The target is a DUF5675 family protein from Vibrionaceae.

Target sequence: MLELRRFANVPRQGMFGEIFWKGKSLGYTVEREWLDNKSNISCIPCGEYELVKHRGKYDSYALVGGTVSHYASSQHKRSCILIHTANIDLDVEGCIGVGAALGFVKGKWAVTNSRNTVQAVLNLIKKENIKTITIRDDTHAFKNQKCA

Starting binder sequence: GVEAKRRIMKAILNLDLKKVKKLVREGKKKGWLTKEEIEAIAIMLIIAIKAQQPEKLLKLKKKLVKIFKELGVKEKFTEDFTDRVAKFKYFNLN

The predicted pose of the binder on its target:
């Protein structure tokens, strides 16, 4: 099972985590900070999501479950949440940015070497036919964050 | 500044607690760091220690609490986060 362990929700810098496959770290993540699941502003809730192949301007996998649909829907608050290239929180609007290391880019806390790291994660999902990702909230300082 | 925050991140990744303390104190005095950013620095330093030298994290708990208290972070914040991170299970398959 693919697992994202969020370890820090940092106002104005982002939500940071580490992504694992079978206990092996694949890298670090950056998302938007938690802002009550607000569309285009917040990361999505923690919980279990299906990984659905996404084809479009950016080929990846979409996370689907709870309040999140693959494509926009009147029945879901969020949509088109992908595993995506990003260095800082502002590079995404709810997608999961992945990089090889923590760093500092464009004046903000960041992940680095994102393009290569994302490609490796996508290749692994395909190779291992990975069907789900679990997002866990391991943040301490933000006890009000809800899981899906 | 931007360069000051870059130096802080480098010190975090090198697990240089003394330099982190020095740089954060300077940034706080000069007004470049908010309370929330100082808390984030504590979080990231604790995670970096866990990732690189996990056996040392609990040994460094009291030092981390003292350092970040002097920088304006509540003792309970640093204590609780250190304890929580120390319980993370990592399966090292490298």
């Amino acid at each position: 099972m693919l697992e994202l362990r969020r370890f820090a929700n940092v106002p104005r810098q982002g939500m940071f985590g580490e992504i694992f496959w079978k206990g092996k770290s694949l890298g670090y993540t950056v998302e938007r900070e938690w802002l009550d699941n607000k569309s285009n502003i917040s990361c999505i809730p923690c919980g279990e999501y299906e990984l659905v192949k996404h084809r479009g301007k950016y080929d990846s996998y979409a996370l689907v479950g709870g309040t999140v649909s693959h494509y926009a829907s009147s029945q879901h608050k969020r949509s088109c949440i992908l595993i995506h290239t990003a260095n800082i929180d502002l590079d995404v609007e709810g997608c999961i940015g992945v990089g090889a290391a923590l760093g500092f880019v464009k004046g903000k806390w960041a992940v680095t070497n994102s393009r290569n790291t994302v490609q490796a994660v996508l290749n692994l999902i395909k190779k291992e036919n990975i069907k789900t990702i679990t997002i866990r909230d391991d943040t301490h300082a933000f006890k009000n964050q809800k899981c899906a | 500044g931007v360069e000051a925050k870059r130096r802080i991140m480098k010190a975090i990744l090198n697990l240089d607690l003394k330099k982190v303390k020095k740089l954060v104190r300077e940034g706080k005095k000069k007004g470049w760091l908010t309370k929330e950013e100082i808390e984030a620095i504590a979080i990231m330093l604790i995670i970096a220690i866990k990732a690189q030298q996990p056996e040392k994290l609990l040994k460094l708990k009291k030092k981390l609490v003292k350092i970040f208290k002097e920088l304006g972070v509540k003792e309970k914040f640093t204590e609780d986060f250190t304890d929580r991170v120390a319980k993370f299970k990592y399966f090292n398959l490298n």

All structures and binding outcomes described here are computed predictions, and none has been checked by experiment.

The swap R6→K, in helix 1 of the binder, is predicted to be neutral. Arginine lies against target F104, whereas lysine only grazes the ring, and the contacts of binder V2 with target F104 and binder A40 with target V10 also lapse. These interactions appear to contribute little, and the starting design is retained.

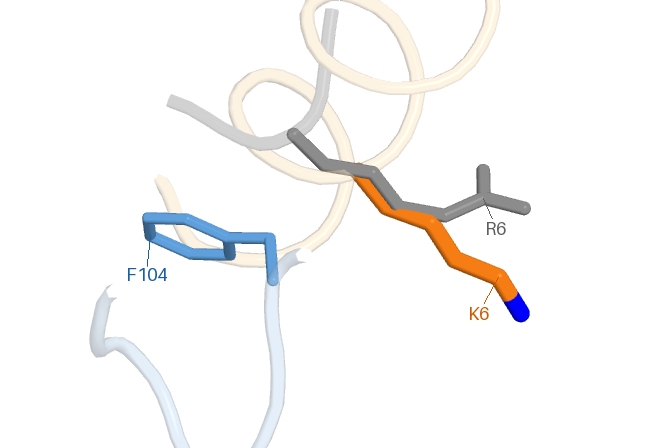
R6→K beside target F104, with the old side chain in gray, the new one in orange and the target in blue. Only one of the repeated predictions is pictured each time, with dashes for its possible hydrogen bonds; some don't hold up in repeat predictions, and the text doesn't count them.

For E36→R/F88→M, the predicted effect is negative. Binder E36 forms a salt bridge with target R12, while binder F88, in a loop, has no steady partner. The mutant cannot be placed reliably on the target. Repulsion between the two arginines is a plausible cause, although the swaps are not tested separately.

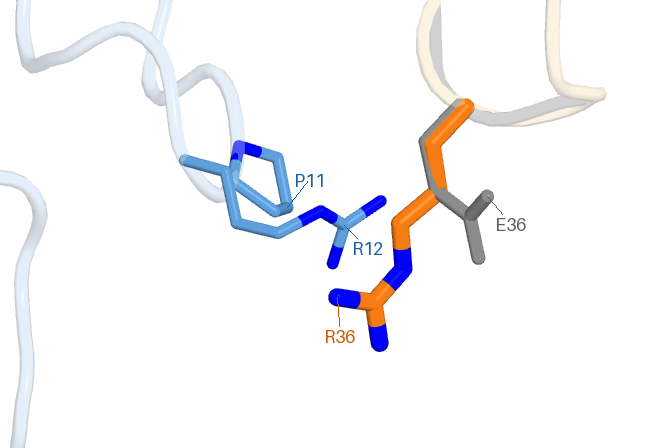
E36→R near target P11 and R12, with the mutant laid onto the earlier design's pose.

M44→I/D80→N is expected to make little difference and is not adopted. In helix 3, methionine meets target F16 and W109; isoleucine, in a shifted pose, keeps W109 and reaches target F7 and A8. In helix 5, asparagine loses the aspartate's contact with target H140. The new hydrophobic contacts may offset the losses.

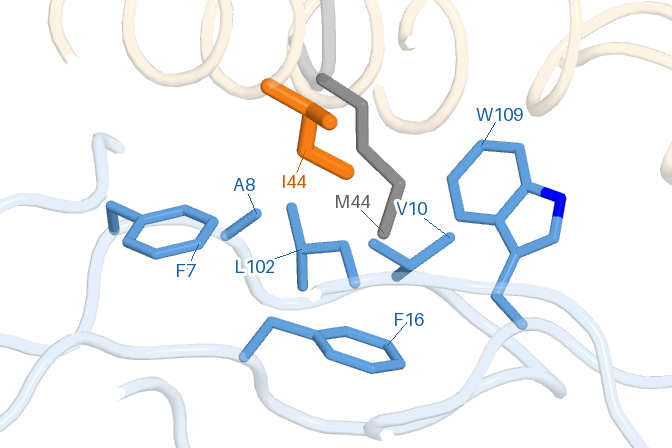
M44→I among target F7, A8, V10, F16, L102 and W109.

The mutant R6→L/F88→L is predicted to be deleterious. It replaces the arginine that rests on target F104 and a loop residue with no stable contact, and it yields no dependable model of the complex. The contacts do not reveal which swap is responsible.

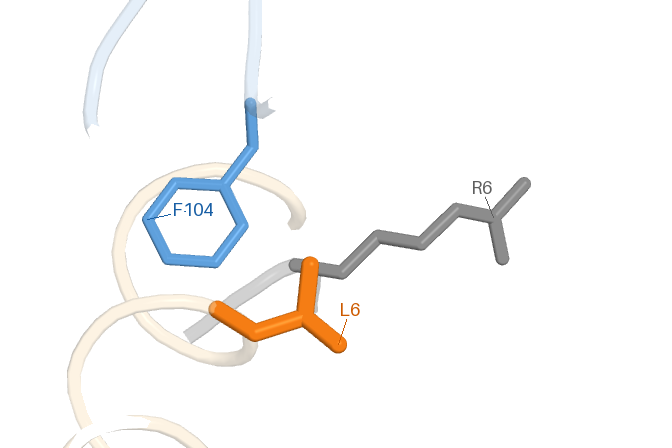
R6→L next to target F104.

M9→N/R84→Q is predicted to weaken binding. Binder M9, in helix 1, covers target G103, F104 and W109, a surface probably ill suited to a short polar amide. Binder R84, in helix 5, hydrogen bonds to the backbone of target D137 and T139 and forms a salt bridge with D138, which glutamine cannot reproduce. Either swap could explain why the mutant's placement is uncertain.

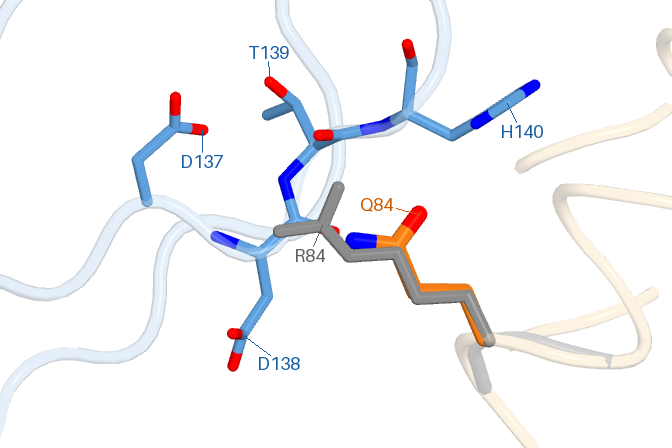
R84→Q near target D137, D138, T139 and H140, with the mutant superimposed on the earlier design's pose.

The single swap R84→W is expected to hurt. Again no trustworthy pose emerges, but here the effect belongs to one position. Tryptophan is bulky and uncharged, so it presumably cannot replace arginine's pairing with target D138 or its hydrogen bonds to the neighbouring backbone.

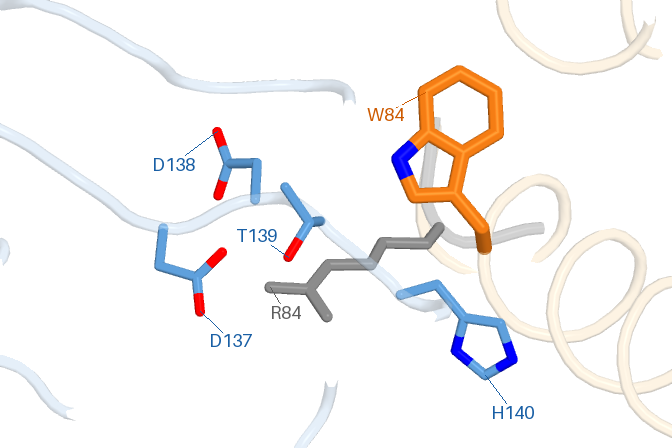
R84→W laid onto the earlier design's pose, with target D137, D138, T139 and H140.

With M44→E/L93→R, the predicted effect is negative. One swap puts a carboxylate where methionine meets target F16 and W109, and the other puts a charge on a loop residue lying against target G23. The mutant has no well-defined binding mode. Burying an acid between aromatic rings is probably costly, though the arginine may contribute.

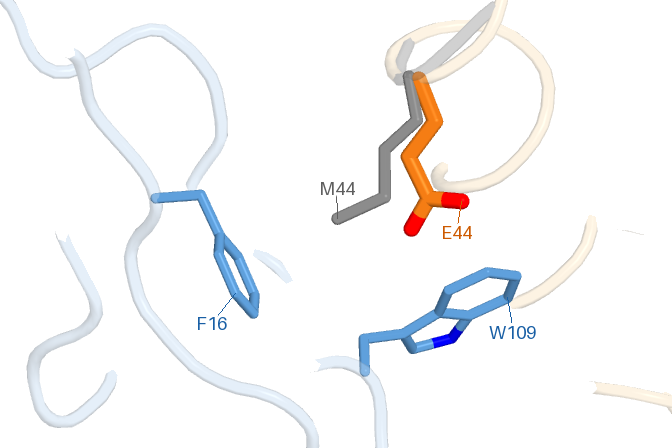
M44→E beside target F16 and W109, with the mutant overlaid on the earlier design's pose.

M9→L/L93→V is predicted to be deleterious, so the starting design remains the best so far. Both swaps preserve hydrophobicity, yet the binder can no longer be positioned with confidence. Branched leucine may fit target G103, F104 and W109 less well than flexible methionine, or valine may fall short of target G23.

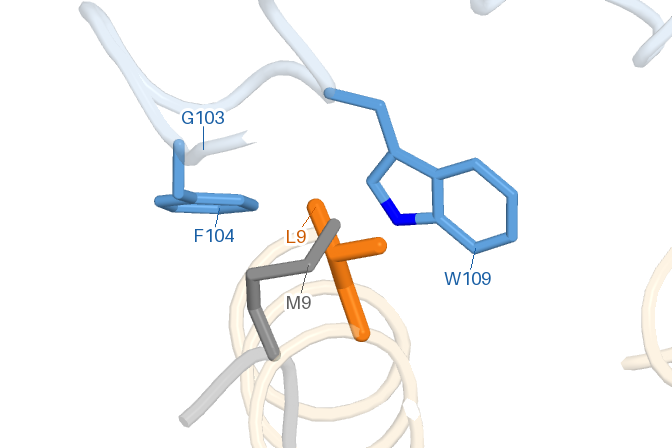
M9→L with target G103, F104 and W109.

A51→R/F91→Y is predicted to strengthen binding greatly and becomes the best design so far. In helix 3, alanine scarcely reaches target Y28, whereas arginine lies against it and forms a salt bridge with target E18. As the pose shifts, binder residue 91 leaves target G23 to settle among W21, K24 and L26, with a backbone hydrogen bond to target S25. Both swaps plausibly extend the interface along the target's strands, but their shares cannot be separated.

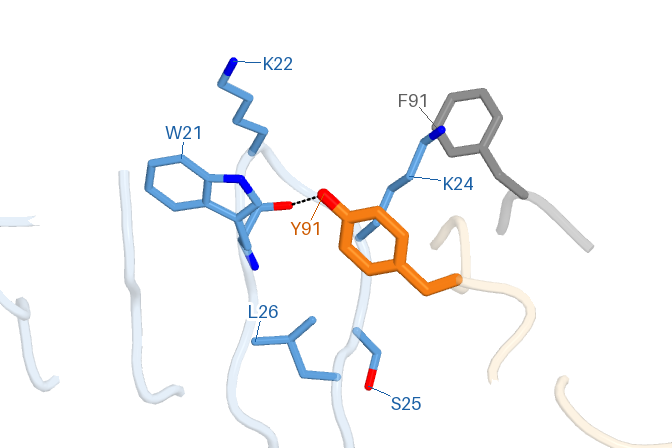
F91→Y among target W21, K22, K24, S25 and L26, with the old binder laid onto the new pose.

On this background, F88→I has a large positive predicted effect and is carried forward. In the shifted pose, phenylalanine already contacts target F20, and isoleucine keeps that partner. Elsewhere, target L102 gains binder I47 and loses binder M9 and L13. The smaller, β-branched side chain may seat the loop better, but the contacts do not account for so large a gain.

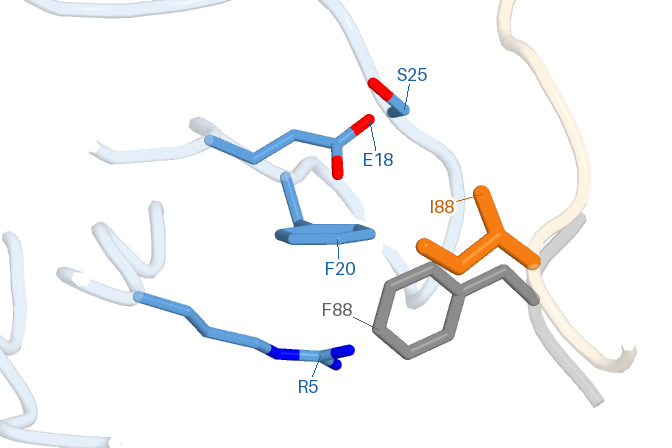
F88→I with target R5, E18, F20 and S25.

I47→M is predicted to be neutral, and isoleucine stays. From helix 3, isoleucine touches target F7, Y28 and L102, of which methionine retains only F7. New contacts from binder K5 and E37 to target W109 may compensate, although K5 also approaches the like charge of target R12.

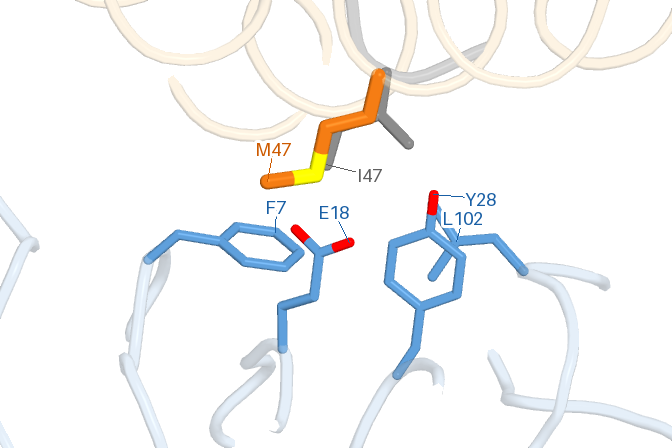
I47→M with target F7, E18, Y28 and L102.

No appreciable change is expected from I88→T/K89→Q, which is set aside. Threonine only brushes target F20, while glutamine preserves the lysine's hydrogen bond to target S25. That bond joins two backbones, which probably explains its indifference to the side chain. Why the looser contact with F20 is tolerated is unclear.

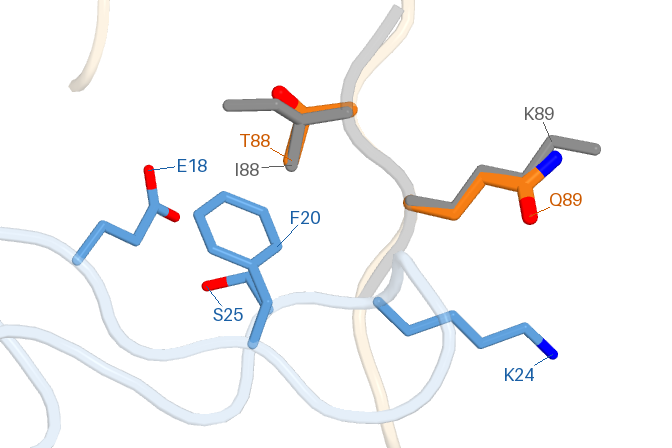
I88→T/K89→Q near target E18, F20, K24 and S25.

A40→L/F81→H is predicted to be beneficial and becomes the best design so far. Alanine in helix 3 hardly reaches target A8 and V10, whereas leucine nestles against V10, F16 and W109. In helix 5, histidine replaces a marginally engaged phenylalanine and hydrogen bonds to target T139. The gain may come from filling a hydrophobic gap, from the new polar bond, or from both.

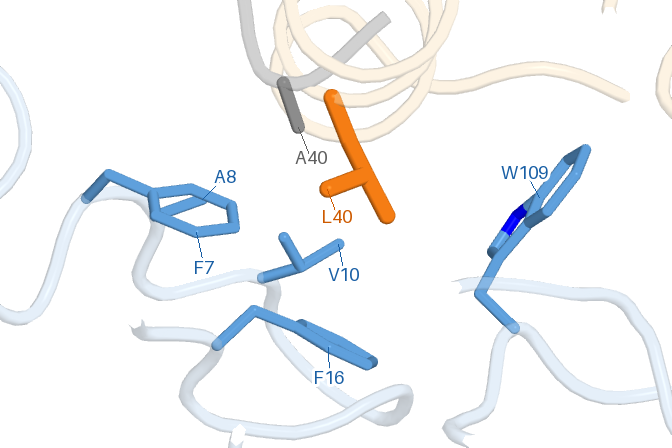
A40→L among target F7, A8, V10, F16 and W109.

I8→L/E37→I is expected to hurt and is not kept. Leucine in helix 1 maintains the contact with target W109. In helix 3, glutamate touches target Q13 and W109 and hydrogen bonds to the latter, but isoleucine keeps only Q13. Losing that polar bond is the likelier cause, though it is not tested alone.

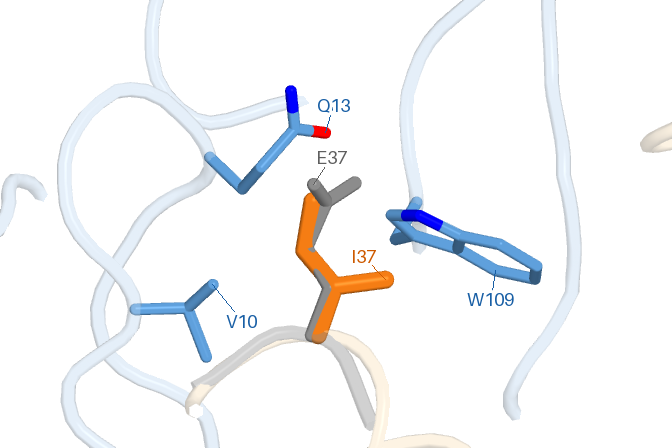
E37→I with target V10, Q13 and W109.

Weaker binding is predicted for E37→R/M44→S. Arginine gives up the hydrogen bond to target W109 and brings a positive charge close to target R12. Serine merely skims target L102 and W109, which methionine covers. Both swaps thus withdraw from the same tryptophan, and either could be responsible.

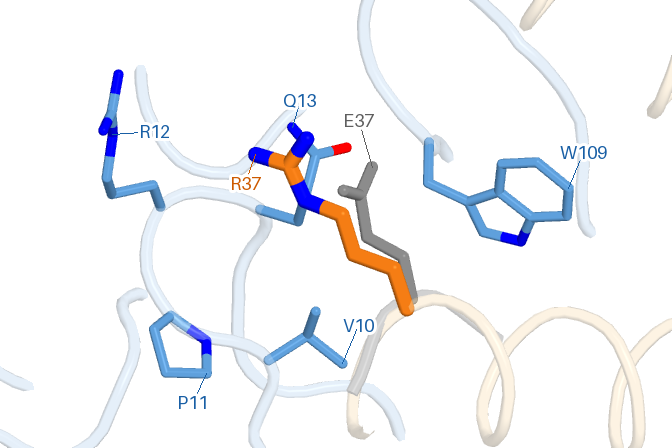
E37→R near target V10, P11, R12, Q13 and W109.

The predicted effect of R51→L is neutral, and arginine is retained. In the best design so far, binder R51 rests on target Y28 and hydrogen bonds to it, without the earlier salt bridge. Leucine makes only glancing contact, while binder D80 picks up target F142. The arginine's interactions seem dispensable in this setting.

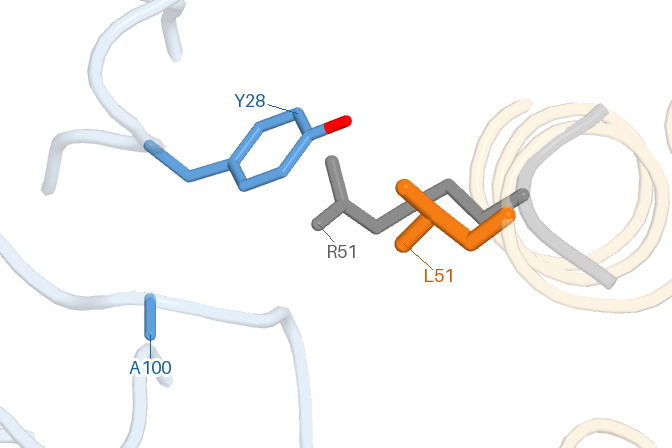
R51→L beside target Y28 and A100.

R51→V/F77→V is expected neither to help nor to hurt, and is not adopted. Valine at binder position 51 loses target Y28 altogether, while position 77, in helix 5, trades a faint contact with target A141 for a firmer one with H140. Compensation is possible, but the result again suggests that arginine is not required at 51.

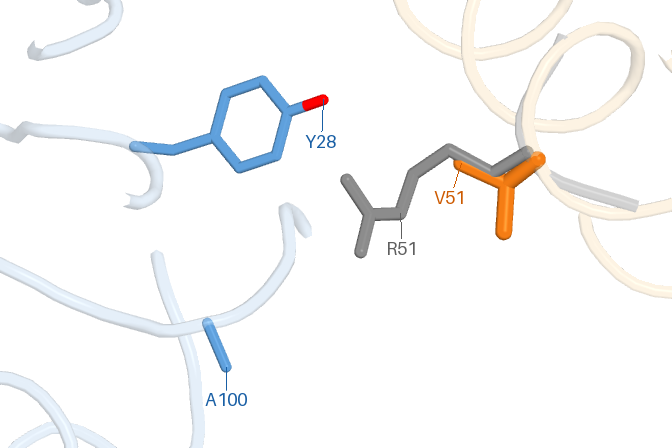
R51→V beside target Y28 and A100.

M44→F/H81→T is predicted to be neutral and leaves the best design so far unchanged. Phenylalanine keeps methionine's contacts with target L102 and W109 and adds F16, whereas threonine loses the hydrogen bond to target T139. A gain may cancel a loss, or both may be minor.

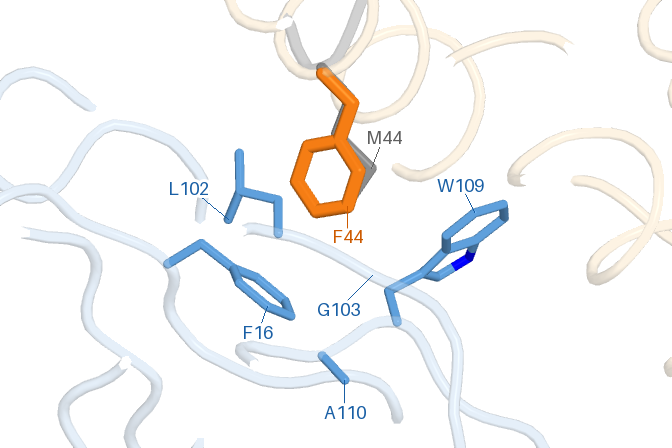
M44→F among target F16, L102, G103, W109 and A110.

The best design overall carries A40→L/A51→R/F81→H/F88→I/F91→Y. Its interface is modelled with confidence, and it is predicted to be far better than the starting design.

Its sequence is: GVEAKRRIMKAILNLDLKKVKKLVREGKKKGWLTKEEIELIAIMLIIAIKRQQPEKLLKLKKKLVKIFKELGVKEKFTEDHTDRVAKIKYYNLN

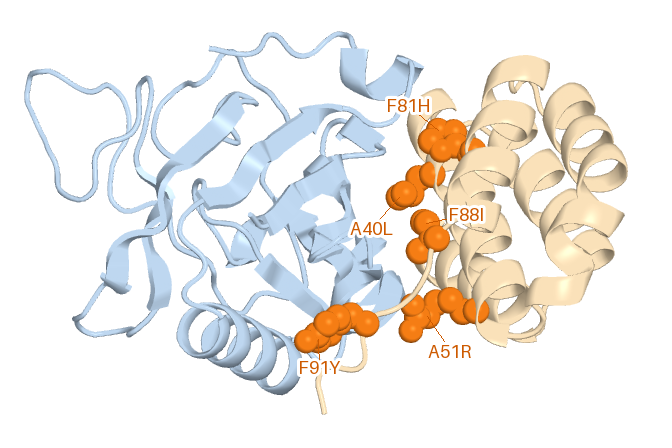
The whole final complex, with the target in pale blue, the binder in pale orange and the side chains that differ from the start as orange spheres.

The predictions favor a binder that covers the target's hydrophobic surface around F7, V10, F16, L102, F104 and W109 with helices 1 and 3. In the best design, this means methionine at binder position 9, leucine at 40 and sizeable nonpolar residues at 44 and 47, with binder E37 adding a hydrogen bond to target W109. Isoleucine and phenylalanine at 44 occur in neutral mutants, whereas glutamate and serine occur in deleterious ones, always alongside a second swap.

Two further regions carry the modelled interface. In helix 5, binder R84 pairs with target D138, and binder H81 offers a possibly optional hydrogen bond to target T139. In the binder's C-terminal loop, I88, the only gain isolated to one swap, meets target F20. Binder Y91 lies among target W21, K24, L26 and L124, and the backbones of binder residues 89 and 91 bond to target S25. The side chains at binder positions 51 and 89 appear more permissive.

The predictions argue most directly against tryptophan in place of binder R84. Less certainly, because the evidence comes from paired swaps, they also disfavor replacing binder M9, putting a polar residue at 44, losing the hydrogen bond from 37, and placing a positive charge at 36 or 37, next to target R12.